Mutating a minibinder against an ApeA N-terminal domain-containing protein

The starting design is a 68-residue helical minibinder that rests mainly its second and third helices against the target, an ApeA N-terminal domain-containing protein from Bacillota. The site is largely helical and mixes hydrophobic patches with charged side chains. Nothing here is measured in a lab: the structures are predicted, and each effect is judged from the computed interface.

Target sequence: MIDVTNEIKKWDKEFLENENKDILYEIAFFKIFVKFEVFVSKVFIKYASGEGSEEGYIVKRKLAFKDEKHLKVFLKDGNSSFVNYYDKIPKLSKYIFEDKKDPFWLIFSSGSYSSYLNQMKAIRNYIAHESEESKKIYIEDVLRERSFVYPFEYLGKMNSKRGKTNYSILVGNILEMMNLLSDPASFLGDEDIKVKEIIQSKASSKV

Starting binder sequence: SKLLEDILRRLEEAQKGSEKIAFKTMWETKRELFDSYFKSDNVEEFLEDLDKLEEKIIKILKEIQANS

Predicted starting complex, target first:
Amino acid sequence: MIDVTNEIKKWDKEFLENENKDILYEIAFFKIFVKFEVFVSKVFIKYASGEGSEEGYIVKRKLAFKDEKHLKVFLKDGNSSFVNYYDKIPKLSKYIFEDKKDPFWLIFSSGSYSSYLNQMKAIRNYIAHESEESKKIYIEDVLRERSFVYPFEYLGKMNSKRGKTNYSILVGNILEMMNLLSDPASFLGDEDIKVKEIIQSKASSKV
Amino acid sequence: SKLLEDILRRLEEAQKGSEKIAFKTMWETKRELFDSYFKSDNVEEFLEDLDKLEEKIIKILKEIQANS
Repeated sequence: MIDVTNEIKKWDKEFLENENKDILYEIAFFKIFVKFEVFVSKVFIKYASGEGSEEGYIVKRKLAFKDEKHLKVFLKDGNSSFVNYYDKIPKLSKYIFEDKKDPFWLIFSSGSYSSYLNQMKAIRNYIAHESEESKKIYIEDVLRERSFVYPFEYLGKMNSKRGKTNYSILVGNILEMMNLLSDPASFLGDEDIKVKEIIQSKASSKV
Repeated sequence: SKLLEDILRRLEEAQKGSEKIAFKTMWETKRELFDSYFKSDNVEEFLEDLDKLEEKIIKILKEIQANS
């Protein structure tokens, strides 16, 4: 989490200092999204191996592994690249975690986050491949009925309704998903009253 | 791409021909690097390579800005 947060702060500073922001939007977004994928992968391994969240919440599992090494062997089952493995996490989580107690499925299947994740993947793919297929998906999933703009133009474009650039909206959704994944008790924890009580005592300053 | 063409034009107008050539090479390297992510099994190495490229690109953009 802190690695992604520090990356965001670095780019926020760079955007204030550099008049040629356009190229920086593509690099910044690609890098932040990759770091988010790494974060998701690390948290997935952490919870799947039986390690609790930072707040001490243990995600309930259907399937337990002897150790992290056995878990990693299971997860790599024929996958040759990080992206192929990462894309399978929502499916793999259903094998490992108890039904309706799976934070990865609950967050990533959420209508809002699912839509933003599809948009982010389409943008990342088009930035990288610059292919006709990746362009078509970007038009369909990100631009929809709007006039064509390149990804760097889209990311820098102000959403007048929200008062933020599209870059900032997407990065904000990344931060939201990271916060939820880091504290699964906040939305799963009605059976874990001790964890909930600890969180409430720590969050007294949020009122 | 349109973004590449715009940056190369600005470098040419600033009479920075050697920087224009270097930037075009870095841009092609950027595209190749981003595309390589999809085949990578070592994300840490990818991020290290991206950090190096990012540093070079930011340096050139600041030189363009300083000469405006």

What happens with L50E, where Leu50 in the binder's third helix lies against the target's Lys31? The modelled interaction gets much weaker, and the variant has no reliable placement on the target. Glutamate might seem a natural partner for lysine, but leucine probably covers the lysine's hydrocarbon stem, where a charge would be costly to bury.

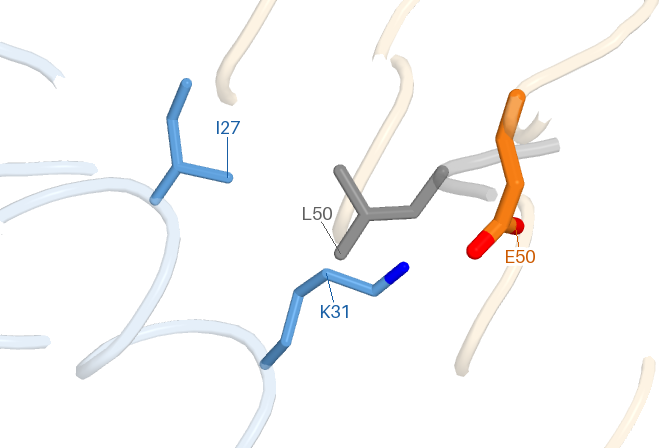
L50E near the target's Ile27 and Lys31, with the old side chain gray, the new one orange and target residues blue. Each close-up shows one of several predicted models, with close polar atoms joined by dashes; the text follows the consensus of the predictions, so the two can differ.

How does K39N fare, given that the binder's Lys39, at the end of the second helix, only grazes the target's Ser80 and Ser81? The modelled interaction stays about the same. Asn39 still brushes Ser81, and a position this peripheral seems to have little need of a charge.

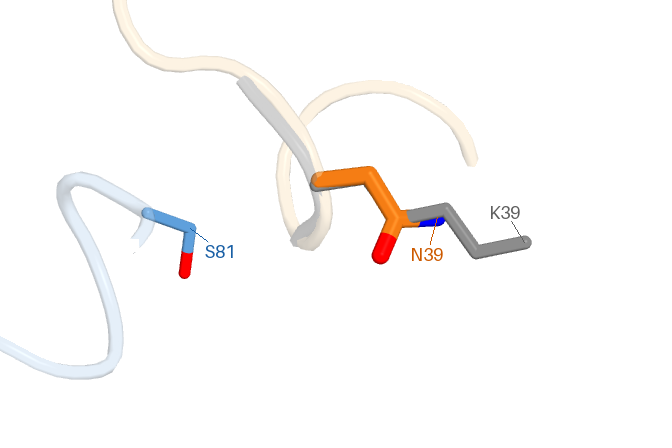
K39N beside the target's Ser81.

The binder's Glu54, in the third helix, forms salt bridges with the target's Lys10 and Lys31, touches Trp11 and lies near the like-charged Glu7. What does E54D do? It leaves the modelled interaction essentially unchanged. Aspartate is one carbon shorter but keeps all these contacts, plausibly because the flexible lysines can adjust to reach it.

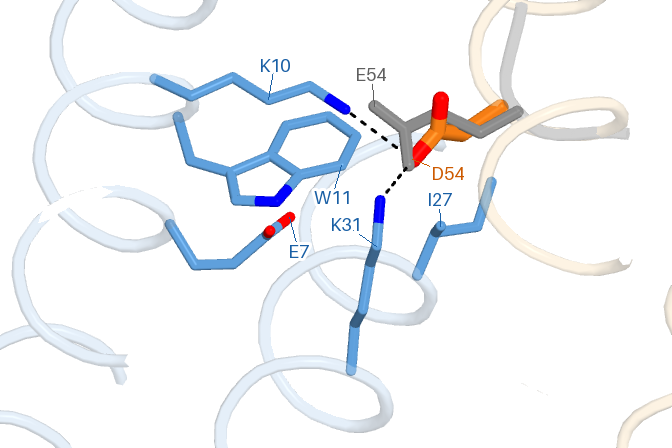
E54D among the target's Glu7, Lys10, Trp11, Ile27 and Lys31.

What follows from V43I, where Val43 in the binder's third helix nestles against the target's Val38 and Phe82? There is no real change in the modelled interaction. Ile43 keeps both partners and also reaches Val34, so this hydrophobic patch appears to accept an extra carbon without rewarding it.

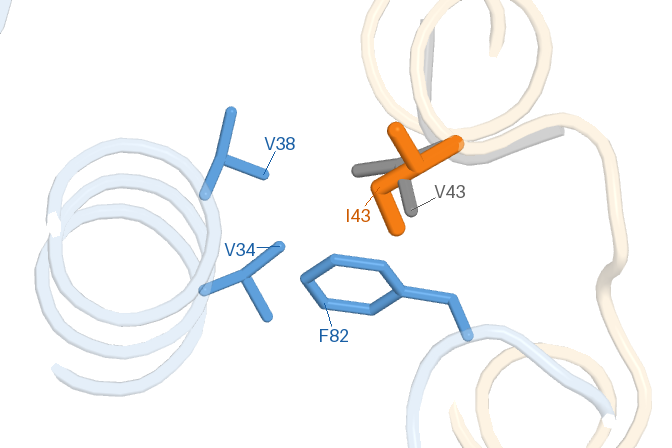
V43I with the target's Val34, Val38 and Phe82.

What about E54K, which reverses the charge of the binder glutamate that pairs with the target's Lys10 and Lys31 near Glu7? The modelled interaction becomes far weaker, and no dependable binding arrangement emerges. A lysine beside two target lysines would probably be repelled, outweighing any attraction to Glu7.

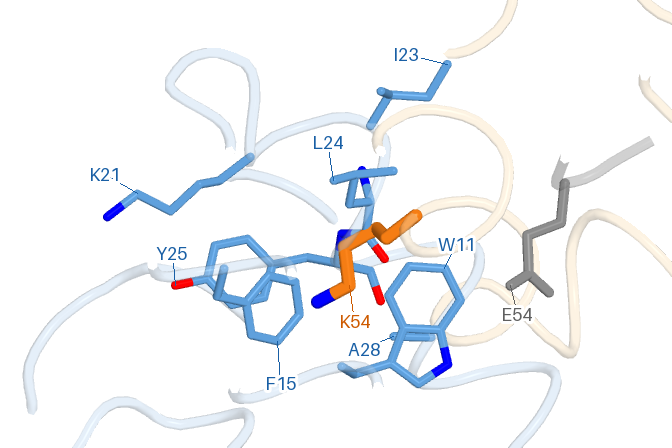
E54K, with the variant laid onto the earlier design's pose and the target's Trp11, Phe15, Lys21, Ile23, Leu24, Tyr25 and Ala28 drawn.

How does V43Y turn out, putting an aromatic ring where the binder's valine meets the target's Val38 and Phe82? The modelled interaction weakens. Tyr43 keeps those partners and adds a hydrogen bond to the target's Lys42, but the binder's Phe38 loses touch with the target's Val83 and Asn125. Since isoleucine is tolerated, the likely trouble is that a much bulkier side chain shifts the neighbouring packing.

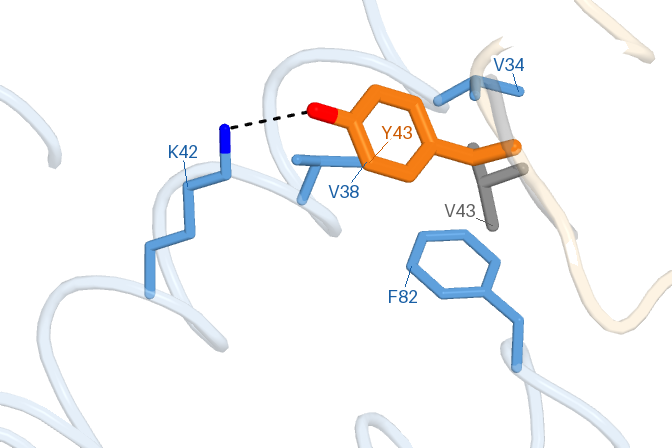
V43Y with the target's Val34, Val38, Lys42 and Phe82.

Ile7, in the binder's first helix, makes only glancing contact with the target's Asn20. What is the effect of I7A? The modelled interaction gets stronger, and this variant becomes the best design so far. Ala7 itself just skims the target's Ile23, while the binder's Arg10 gains a salt bridge to Asp22 and contact with Ile23. In exchange, the binder's Leu3 leaves Asp22 and its Lys30 loses a salt bridge to Glu26. The smaller side chain may let the first helix settle differently, though these mixed changes do not establish the cause.

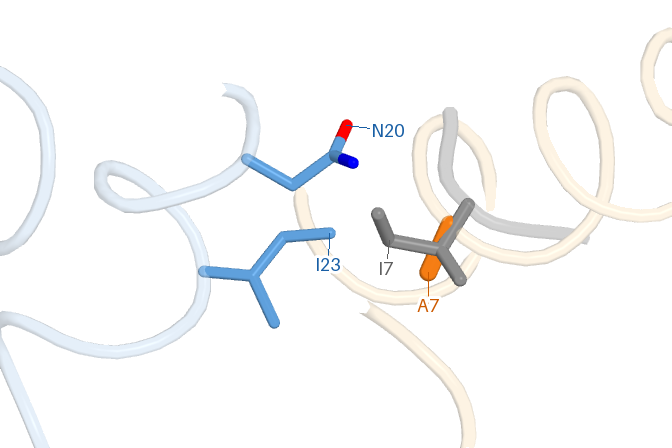
I7A near the target's Asn20 and Ile23.

With I7A carried forward, what comes of D35N, where Asp35 in the binder's second helix hydrogen-bonds to the target's His129? The modelled interaction holds roughly level. Asn35 keeps that bond and adds one to the backbone of the target's Ala128, suggesting that a neutral polar group serves as well as the acid.

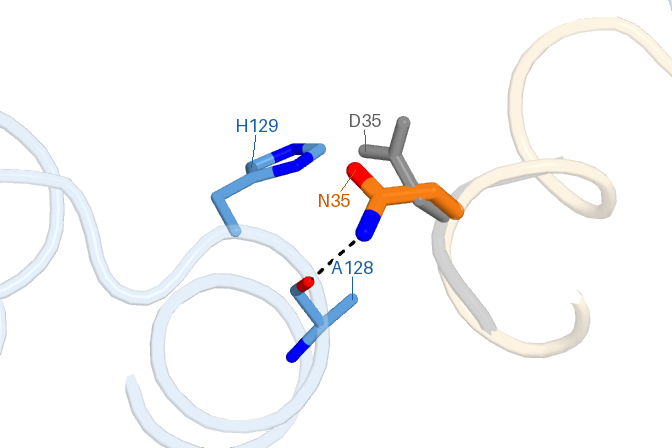
D35N beside the target's Ala128 and His129.

Phe46, in the binder's third helix, sits against the target's Phe30 and Val34. What does F46W bring? The modelled interaction is much as before. Trp46 meets the same residues, so the larger ring apparently fits but finds no new partner.

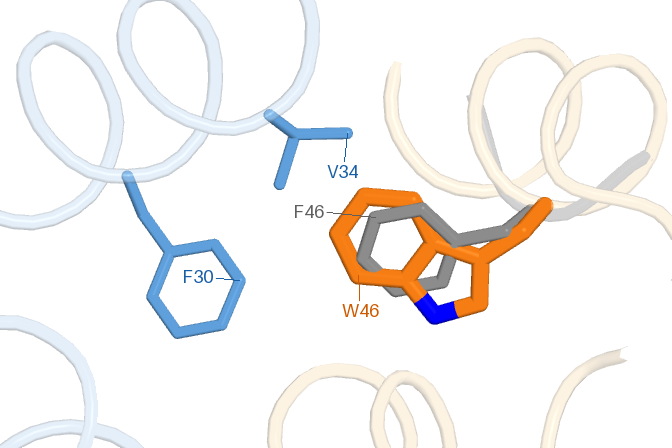
F46W with the target's Phe30 and Val34.

What happens with Y37T, when Tyr37 in the binder's second helix contacts the target's Phe30, Val34, Phe82 and Val83 and hydrogen-bonds to its Glu37? The modelled interaction weakens sharply. Thr37 makes no consistent contact with the target, and the binder's Lys2 and Leu3 lose contacts too. Threonine retains a hydroxyl but is probably too short to fill the hydrophobic pocket or reach the glutamate. The variant cannot separate the value of the ring from that of the hydrogen bond.

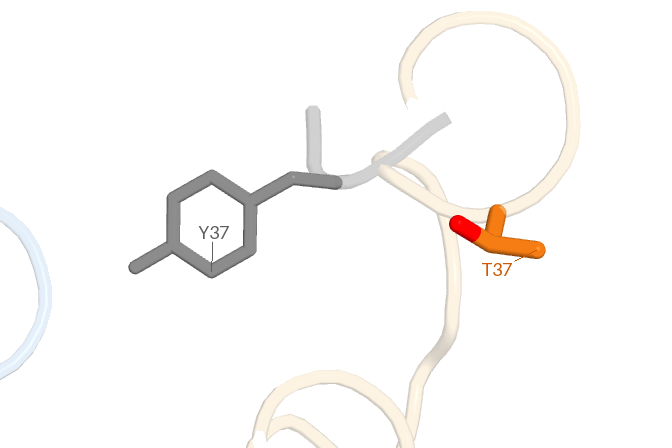
Y37T, with the old binder laid onto the new pose and no target residue close enough to be drawn.

Leu61, late in the binder's third helix, leans on the target's Asn20, Ile23 and Leu24. How does L61Q fare? The modelled interaction strengthens, making I7A+L61Q the best design so far. Gln61 keeps only Asn20. Meanwhile the binder's Trp27 gains the target's Asp22, Glu26 and Phe152, and the binder's Lys2 and Leu3 let go of Tyr150, Ile23 and Phe152. Glutamine may suit the polar loop around Asn20, and the benefit may also come indirectly through the better-seated tryptophan.

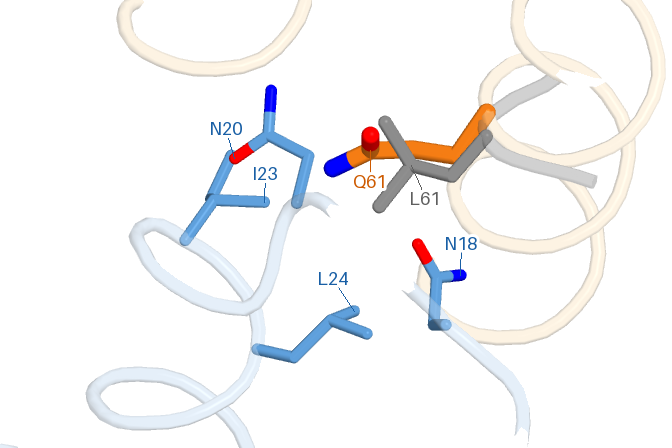
L61Q among the target's Asn18, Asn20, Ile23 and Leu24.

On that background, what does F34R do, where Phe34 in the binder's second helix is surrounded by the target's Glu26, Ile27, Phe30, Ile127 and Ala128? The result is a far weaker modelled interaction. Arg34 keeps only Ala128 and forms a salt bridge with Glu130, while the binder's Trp27 loses its newly gained contacts. The charged side chain seems to turn away from a mostly hydrophobic pocket, and the salt bridge does not compensate.

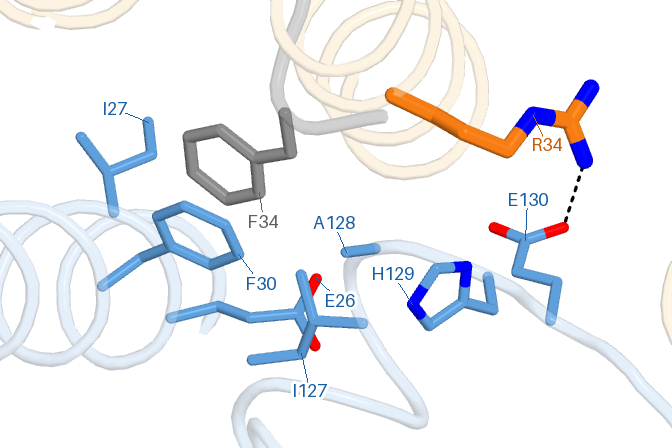
F34R with the target's Glu26, Ile27, Phe30, Ile127, Ala128, His129 and Glu130.

The binder's Glu54 now touches the target's Ile27 as well as Trp11, still bridging Lys10 and Lys31 near Glu7. What is the outcome of E54V? The modelled interaction hardly moves. Val54 gives up both salt bridges, sheds the like-charge pairing with Glu7 and stays against Trp11 and Ile27. With glutamate, aspartate and valine all tolerated, the earlier lysine result probably reflects an unwelcome positive charge more than the loss of salt bridges.

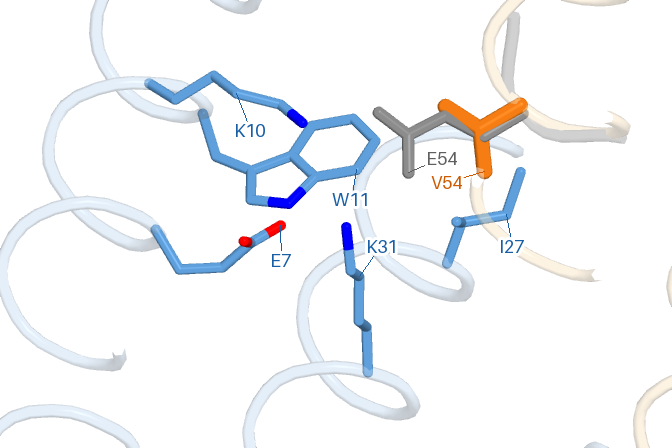
E54V among the target's Glu7, Lys10, Trp11, Ile27 and Lys31.

What about W27F, where Trp27 in the binder's second helix spreads across the target's Asp22, Ile23, Glu26 and Phe152? No appreciable change appears in the modelled interaction. Phe27 loses Glu26 but retains the rest, so a single aromatic ring seems enough to cover this surface.

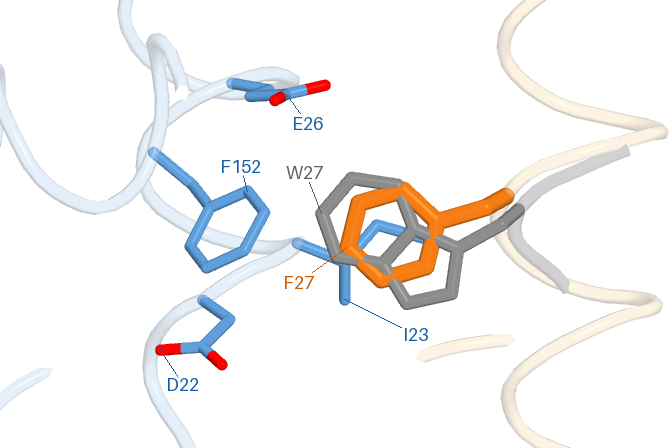
W27F with the target's Asp22, Ile23, Glu26 and Phe152.

How does F34L play out, swapping an aliphatic side chain for the binder ring that meets the target's Glu26, Ile27, Phe30, Ile127 and Ala128? The modelled interaction remains about level, although Leu34 touches only Phe30 and Ala128. Set beside the arginine variant, this suggests that hydrophobic character matters more here than a ring or the breadth of contact.

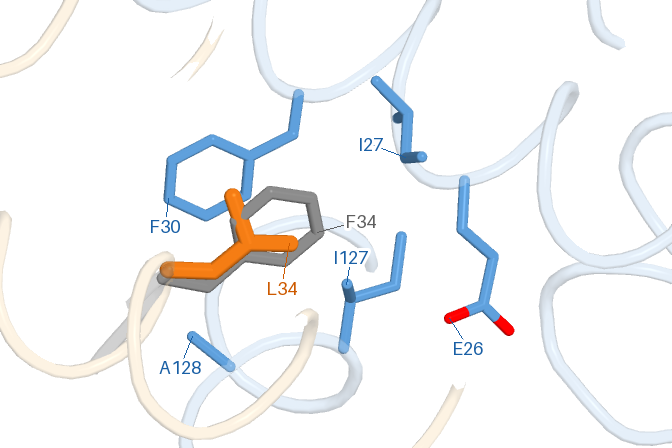
F34L with the target's Glu26, Ile27, Phe30, Ile127 and Ala128.

Phe23, in the binder's second helix, now only brushes the target's Asn20. What does F23Y do? The modelled interaction is effectively the same. Tyr23 makes the same faint contact, and its hydroxyl apparently finds no partner on the target.

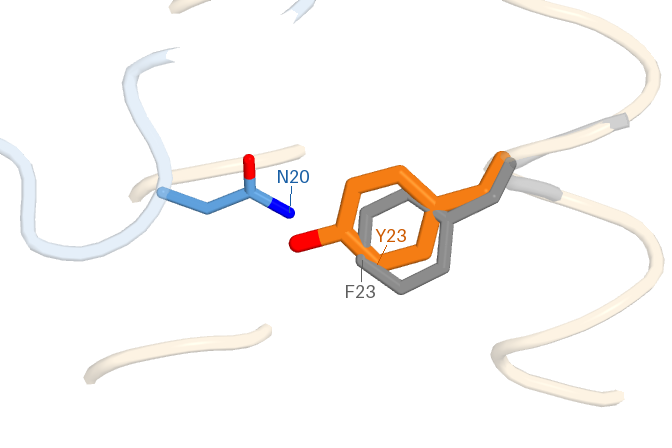
F23Y near the target's Asn20.

The best design overall is I7A+L61Q, whose modelled interaction is much stronger than that of the starting design and whose interface is predicted with confidence.

Final binder sequence: SKLLEDALRRLEEAQKGSEKIAFKTMWETKRELFDSYFKSDNVEEFLEDLDKLEEKIIKIQKEIQANS

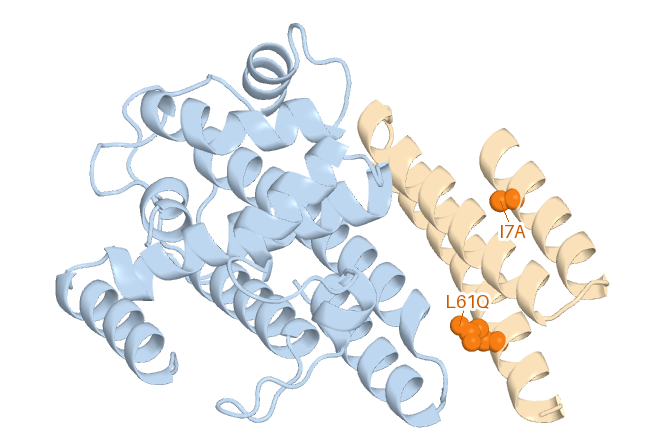
The final complex, with the target pale blue, the binder pale orange and the side chains that differ from the start as orange spheres.

The predictions favor a hydrophobic centre built on binder positions 34, 37 and 50. Position 34 takes phenylalanine or leucine against the target's Phe30 and Ala128. Position 37 does well with tyrosine, which spans the target's Phe30, Val34, Phe82 and Val83 and reaches its Glu37. Position 50 suits leucine alongside the target's Lys31. The binder's Phe38 also makes broad contact, but no variant tests it.

Around that centre, the predictions accept valine or isoleucine at binder position 43, phenylalanine or tryptophan at 27 and 46, aspartate or asparagine at 35, and an acid or valine at 54. The lightly engaged positions 23 and 39 are indifferent to the swaps tried. At the edge near the target's Asn20 and Ile23, a small alanine at 7 and a polar glutamine at 61 are favored over the larger or more hydrophobic originals.

The predictions argue against glutamate at 50, arginine at 34, lysine at 54, a side chain as short as threonine at 37 and one as bulky as tyrosine at 43. A nearby opposite charge on the target is not enough reason to give up a hydrophobic contact in the centre of the interface.